Point mutations in a minibinder against a Cytophaga Fe-S cluster formation protein

The starting design is an 81-residue helical minibinder that sits with its first and third helices against the target, an Fe-S cluster formation protein from Cytophaga. All structures here are predicted, and every effect on binding is a computational judgment of the modelled interface, not a measurement.

Target sequence: MPAFHQSILPLSITQLALNQIAFIKATKNIPEGYGLRVGVRGSGCSGTSFVLGFDQKKDGDNEYLVEGLPVYIEKKHVLYVAGVELDYEDSEEVTGFIFNTDAPA

Starting design: SSSERIERIALAAAFAIAEFAEIIKNNGVEDDEDVLFLLAKAIQAYEFFKKNPEKGLDELRKVILEIFDKEDEILEKARQQ

The predicted pose of the binder on its target:
């Protein structure tokens, strides 16, 4: 009997971020088998920085499906990305993806 | 809100611990003292985090990483059989 498995995306991704990701995937000729990698880099006193990229699934990844987009998160990063919000900002002051650690779900 | 973030972290930890328990069962290591100690440690870290999120987060993350390392060890040993 297969083990019961329930995958719940550990972070939230806003519709603005999803739209921008889809736009980039379509316009930069990202291969169809690629999904969004969300992860962390660094440790120690400065803390952790978040990283995004397009990538194939790798050993040790959890895989999620968000509105048709595969999302890959390395298992060891899950508790570091949990509860974070991935947003996209396009204002006169800031353009780009934003990780909010204090945002509501 | 921080309450929603705490709940999401707790849920992720609960899934990791449940996965570890399943791997223990599926690979027949229920009587391994190191494995049982780590499982107990993780449950304790999880319970402490829920009561004291600010103080418990670092230890919870650390223990969950220990779980993932132990899972790799268990699965590699099983593959060599």
């Amino acid at each position: 009997m297969p083990a019961f498995h329930q995958s719940i995306l550990p972070l939230s991704i806003t519709q603005l971020a999803l739209n921008q990701i889809a736009f980039i995937k379509a316009t930069k000729n990202i291969p169809e088998g690629y999904g969004l990698r969300v992860g962390v880099r660094g440790s120690g006193c400065s803390g952790t920085s978040f990283v995004l990229g397009f990538d194939q699934k790798k050993d040790g990844d959890n895989e999620y499906l968000v509105e048709g987009l595969p999302v890959y998160i390395e298992k060891k990063h899950v508790l570091y990305v949990a509860g974070v919000e991935l947003d996209y900002e396009d204002s006169e002051e800031v353009t780009g993806f934003i990780f909010n650690t204090d945002a509501p779900a | 809100s921080s309450s929603e973030r705490i709940e999401r972290i707790a849920l992720a930890a609960a899934f990791a611990i449940a996965e570890f328990a399943e791997i223990i069962k599926n690979n027949g290591v229920e009587d391994d003292e190191d494995v049982l100690f780590l499982l107990a440690k993780a449950i304790q870290a999880y319970e402490f985090f829920k009561k004291n999120p600010e103080k418990g987060l670092d230890e919870l993350r650390k223990v969950i990483l220990e779980i993932f390392d132990k899972e790799d060890e268990i699965l590699e040993k099983a593959r060599q059989q």

Binder helix 1 runs across the target's loops, touching I8 and L9 near the target's N-terminus, A82 and G83, and T101 near its C-terminus. Binder helix 3 lies along a short target helix carrying K75, K76, L79 and Y80, and acidic residues from both binder helices pair with those lysines. Mutations always refer to the binder. Each mutant is built on, and compared with, the current lead, which is at first the starting design.

1. R5->L. In helix 1, R5 rests against target G83 and T101 and hydrogen bonds to the T101 backbone. With this mutation, predicted binding drops sharply. The mutant cannot be placed reliably on the target, so its contacts are unknown. Leucine is shorter and has no side-chain donor, which suggests that the polar link to the target backbone matters.

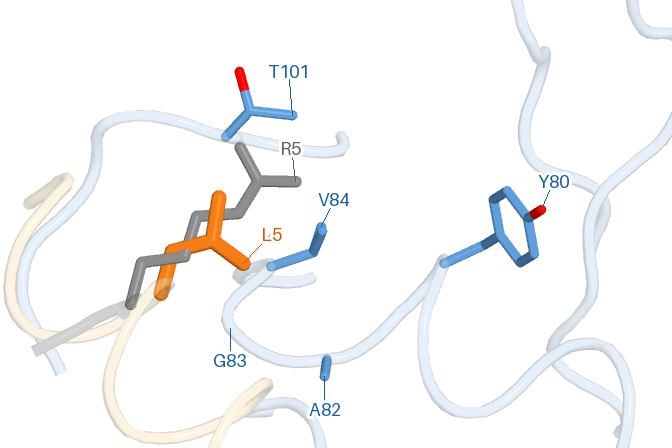
R5->L laid onto the earlier design's pose near target G83 and T101, with the old side chain in gray, the new one in orange and target residues in blue. Only one of the repeated predictions is pictured each time, with dashes for its possible hydrogen bonds; the text counts only contacts that most of the models share.

2. F15->N. F15, further along helix 1, lies against target I8. The mutant is predicted to bind far more weakly than the current lead. No dependable pose emerges. A small polar amide is probably a poor cover for an isoleucine, and asparagine is also less favorable within a helix.

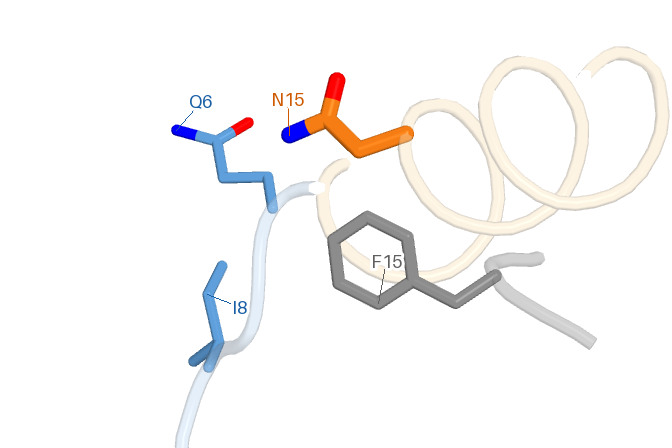
F15->N laid onto the earlier design's pose, beside target Q6 and I8.

3. F68->R. F68, in helix 3, contacts target K75 and K76. In this binder, the mutation is not expected to alter binding appreciably. R68 touches both lysines but brings a like charge close to K75. Binder E71 loses its salt bridge to K75, while binder D72 gains one to K76 and binder E19 gains a hydrogen bond to target Q6. These shifts may cancel, and the lead is unchanged.

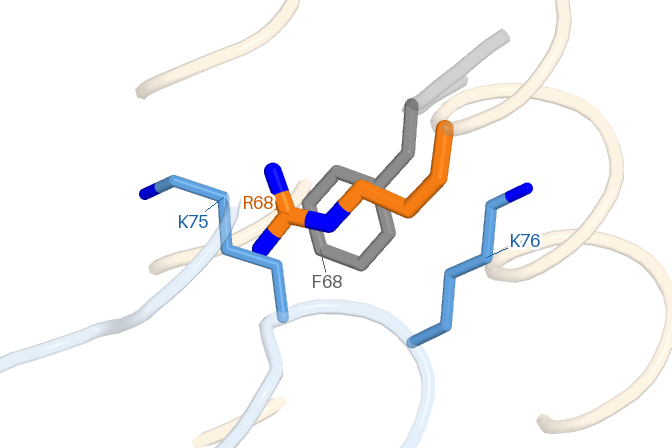
F68->R with target K75 and K76.

4. L11->F and E71->D. L11 in helix 1 touches target I8, and E71 in helix 3 forms a salt bridge with target K75. With both mutations, binding drops steeply in the model. The placement becomes uncertain. The ring may crowd I8, or the shorter acid may fall short of K75, but the two effects cannot be separated.

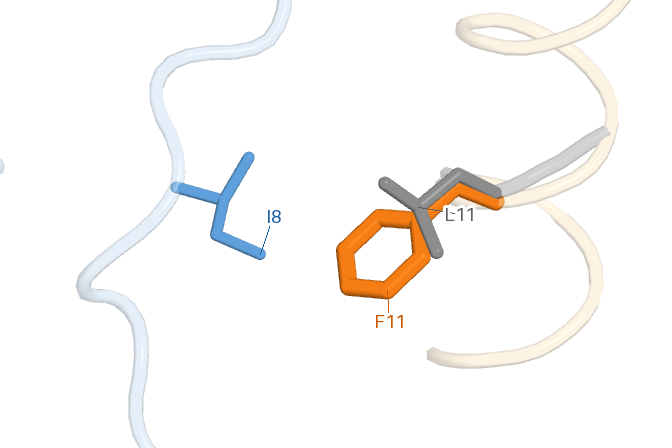
L11->F with target I8.

5. L65->R. L65, in helix 3, rests on target K76. This mutant is predicted to bind more weakly than the current lead. R65 only grazes target K76 and Y80, and the salt bridge from binder E71 to target K75 disappears. Leucine probably suits the hydrocarbon stem of the lysine better than another positive side chain does.

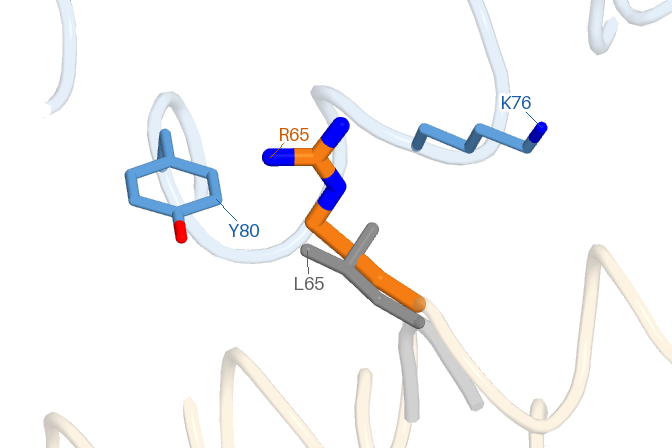
L65->R with target K76 and Y80.

6. E4->W. Near the start of helix 1, E4 touches the target's last residue, A105, and hydrogen bonds to its backbone. The mutation leaves predicted binding about where it was. W4 lies against target S12 and G83 instead, and binder F15 picks up target H5. The link to the target's tail appears replaceable, but the exchange brings no clear benefit and is not kept.

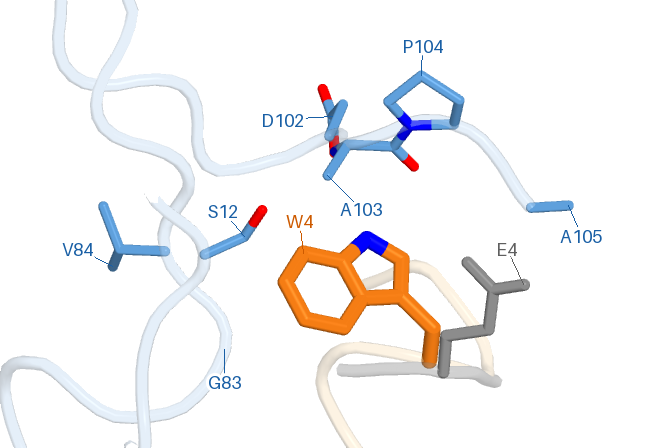
E4->W with target S12, G83 and the C-terminal stretch D102 to A105.

7. L60->K. L60, in helix 3, contacts target L79. With lysine here, modelled binding falls heavily. No trustworthy complex is obtained. Binder L60, R61 and I64 gather around target L79, and placing a charge in this largely hydrophobic cluster is likely to be costly.

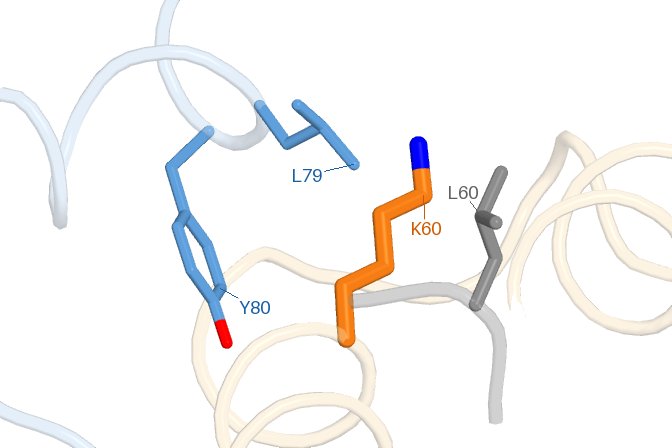
L60->K laid onto the earlier design's pose, beside target L79 and Y80.

8. R5->E. The lead's R5 contacts target G83 and T101, with a hydrogen bond to the T101 backbone. The mutant is expected to bind much more weakly than the current lead. Its position on the target is unresolved. Glutamate, like leucine, cannot donate a side-chain hydrogen bond, and it would also bring negative charge toward target D102.

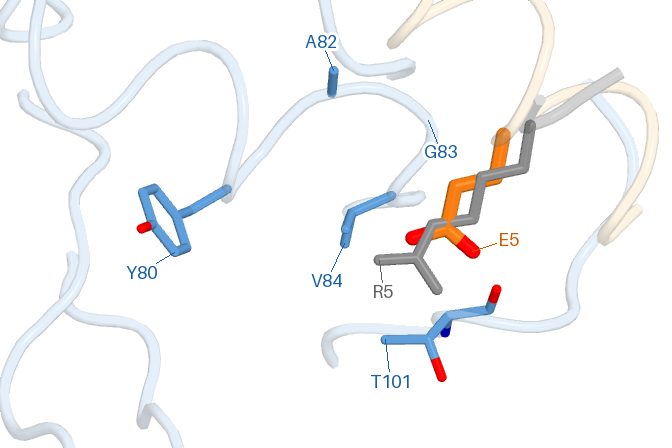
R5->E laid onto the earlier design's pose, near target G83 and T101.

9. R5->K. This mutation replaces the same arginine, with its contacts to target G83 and T101. In this binder, it boosts predicted binding, and the mutant becomes the current lead. K5 keeps the G83 contact and the hydrogen bond to the T101 backbone, and now touches target D102. Binder F15 also reaches target H5. Taken with the leucine and glutamate results, this suggests that the site favors a long, positive donor, with the slimmer lysine perhaps fitting more easily than arginine.

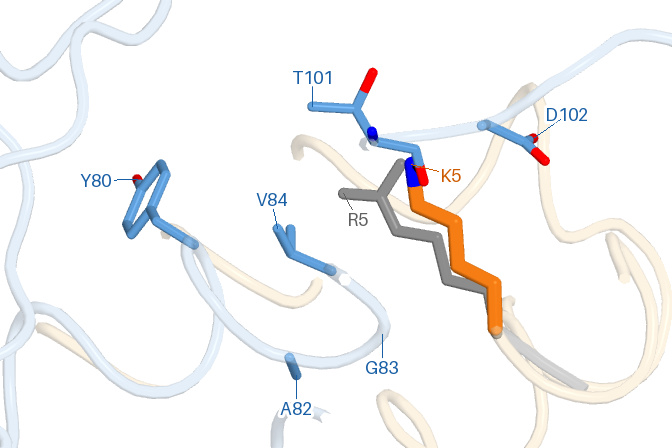
R5->K with target G83, T101 and D102.

10. K5->R and I9->L. K5 touches target G83 and D102 and bonds to the T101 backbone, while I9, a turn further along helix 1, touches target A82. With the pair, binding drops, according to the model. R5 retains only the G83 contact. L9 reaches target L79 as well as A82, and binder F15 gains target F4. Undoing the lysine could account for the decline, so the effect of the leucine remains unclear.

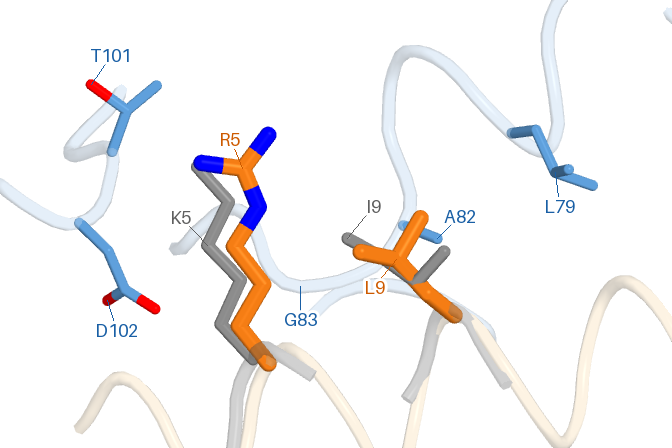
K5->R and I9->L with target L79, A82, G83, T101 and D102.

11. A18->H and F68->Y. A18, in helix 1, just brushes target H5, and F68 lies on target K75 and K76. The mutant is expected to bind on par with the current lead. H18 meets target F4 and Y68 keeps both lysine contacts, while binder F15 loses target I8. Tyrosine preserves the ring, and the new contact may offset the lost one. Neither mutation is carried forward.

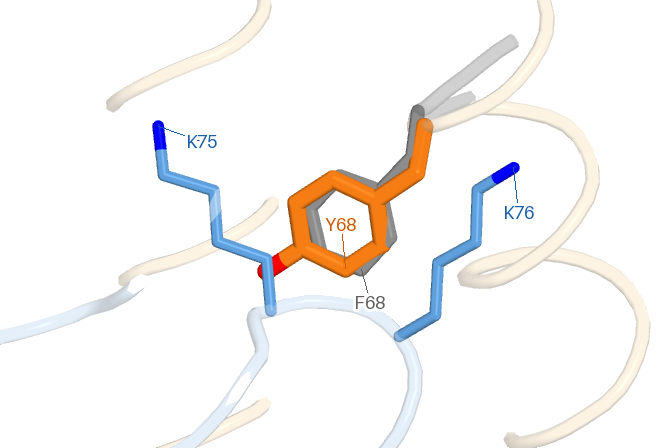
F68->Y with target K75 and K76.

12. R8->M. R8, in helix 1, hydrogen bonds to the backbone of target L9 and touches target G83. In this binder, the mutation greatly reduces predicted binding. M8 settles against target P10, A82 and G83, but the hydrogen bond is gone. Added nonpolar contact apparently does not make up for leaving the backbone of the target's N-terminal loop without this partner.

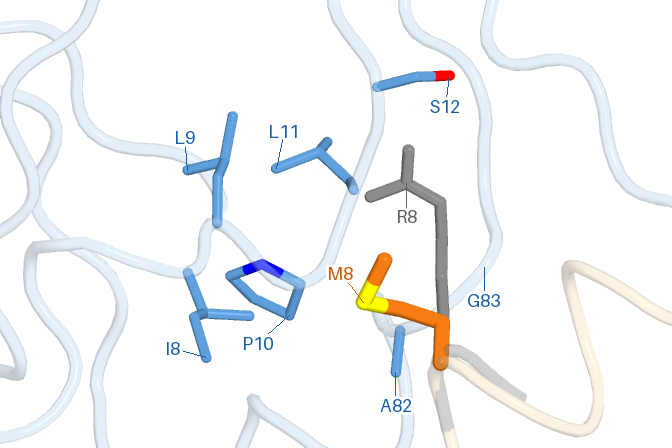
R8->M with target L9, P10, A82 and G83.

13. F15->Q and E22->Q. F15 now contacts target H5 and I8, whereas E22, also in helix 1, has no persistent partner on the target. With these mutations, computed binding drops sharply. The model finds no convincing placement. The asparagine result makes a polar residue at position 15 the likelier cause, although removing the charge at position 22 may contribute.

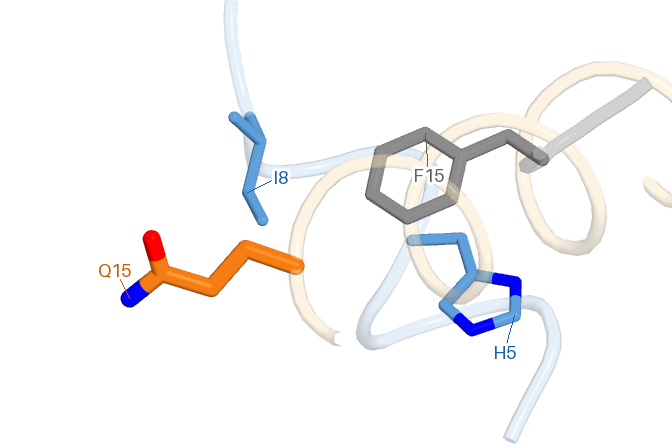
F15->Q laid onto the earlier design's pose, beside target H5 and I8.

14. E19->F. E19, in helix 1, forms a salt bridge with target K75. The mutant is expected to bind far more weakly than the current lead. It has no reliable bound arrangement. Phenylalanine cannot pair with the lysine's charge, and its bulk may also disturb the nearby N-terminus of the target.

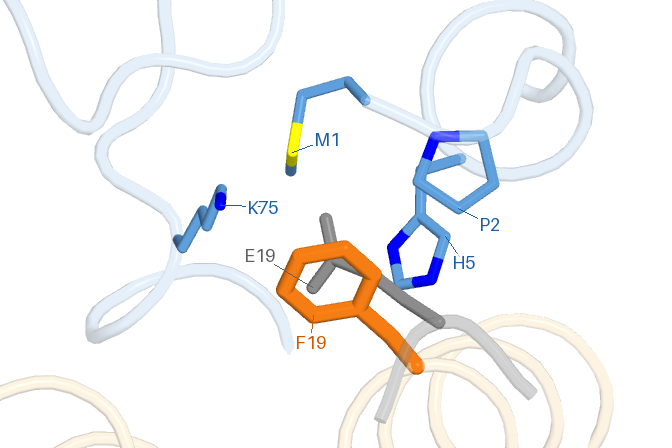
E19->F with target M1, P2, H5 and K75.

15. F68->L. The lead still has F68 against target K75 and K76. Here the mutation boosts modelled binding, and the mutant becomes the current lead, carrying K5 and L68. Leucine touches the same lysines, so the contacts alone do not explain the gain. A compact aliphatic side chain may sit on their stems more comfortably than phenylalanine, tyrosine or arginine.

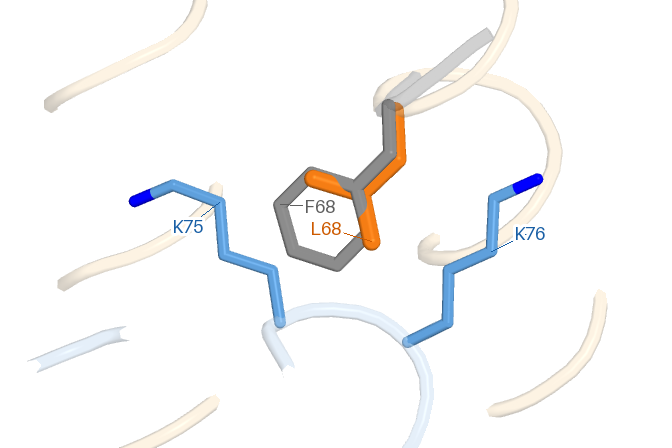
F68->L with target K75 and K76.

16. R8->M and A12->Q. R8 bonds to the backbone of target L9 and touches G83. A12, a turn along helix 1, only skims target P10, V78, L79 and A82. With both mutations, predicted binding rises, and this mutant takes over as the current lead. M8 contacts target I8, P10, A82 and G83. Q12 lies against target P10 and V78 and hydrogen bonds to the backbone of target I8. Glutamine plausibly restores the polar hold on this loop that was missing in mutant 12. However, Q12 is not tested alone, and this background also contains L68, so the two mutations are best read as a pair.

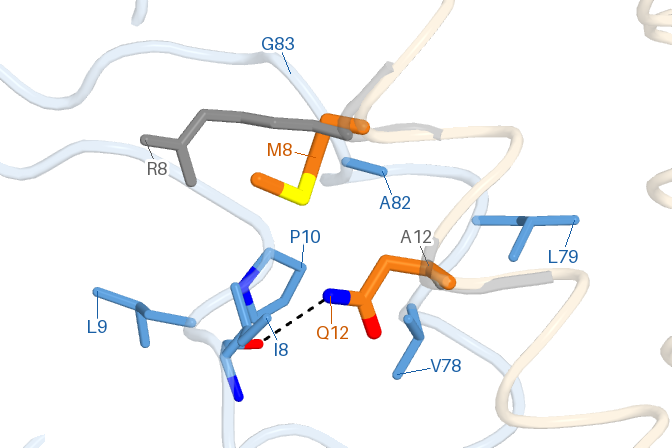
R8->M and A12->Q with target I8, L9, P10, V78, A82 and G83.

17. F15->M and A18->L. In this lead, F15 touches target I8, and A18 makes no lasting contact with the target. The mutant is predicted to bind about as well as the current lead. M15 touches target H5 and I8, while L18 merely brushes H5. Methionine seems to preserve the nonpolar cover that asparagine and glutamine would not provide. The lead stays as it is.

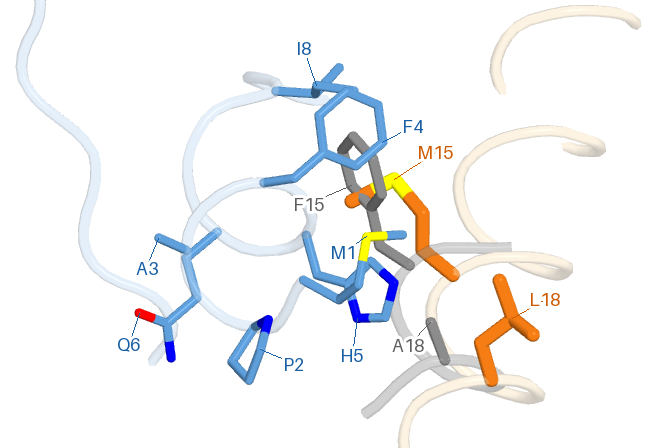
F15->M and A18->L with target H5, I8 and neighboring N-terminal residues.

The best design overall is mutant 16, which carries R5->K, R8->M, A12->Q and F68->L. Its interface is modelled with confidence, and it is predicted to bind far better than the starting design.

Final design: SSSEKIEMIALQAAFAIAEFAEIIKNNGVEDDEDVLFLLAKAIQAYEFFKKNPEKGLDELRKVILEILDKEDEILEKARQQ

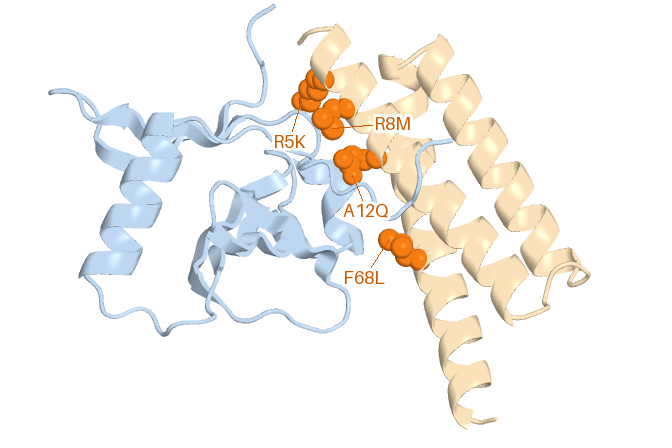
The whole final complex, with the target in pale blue, the binder in pale orange and the side chains that differ from the start as orange spheres.

For this target, the predictions favor nonpolar cover at target L79 and I8, flanked by hydrogen bonds to the target backbone. Binder L60, R61, I64 and A13 surround target L79, with R61 also bonding to its backbone, and a positive charge at position 60 is best avoided. Binder L11 and F15 cover target I8. Position 15 appears to need a large hydrophobic side chain, phenylalanine or methionine, rather than a polar amide.

Toward the target's loops, position 5 favors a positive donor for the T101 backbone, with lysine ahead of arginine and both far ahead of leucine or glutamate. The target's N-terminal loop also seems to need a backbone partner, supplied either by binder R8 or, with better predicted binding, by Q12 together with M8. Removing R8 without such a replacement is disfavored.

At target K75 and K76, the predictions favor leucines at binder positions 65 and 68, with the acids E19 and D69 supplying salt bridges. Arginine at position 65 and phenylalanine at position 19 are both disfavored. Positions 4 and 18 accept larger side chains in the mutants tried, but their extra contacts bring no clear predicted gain.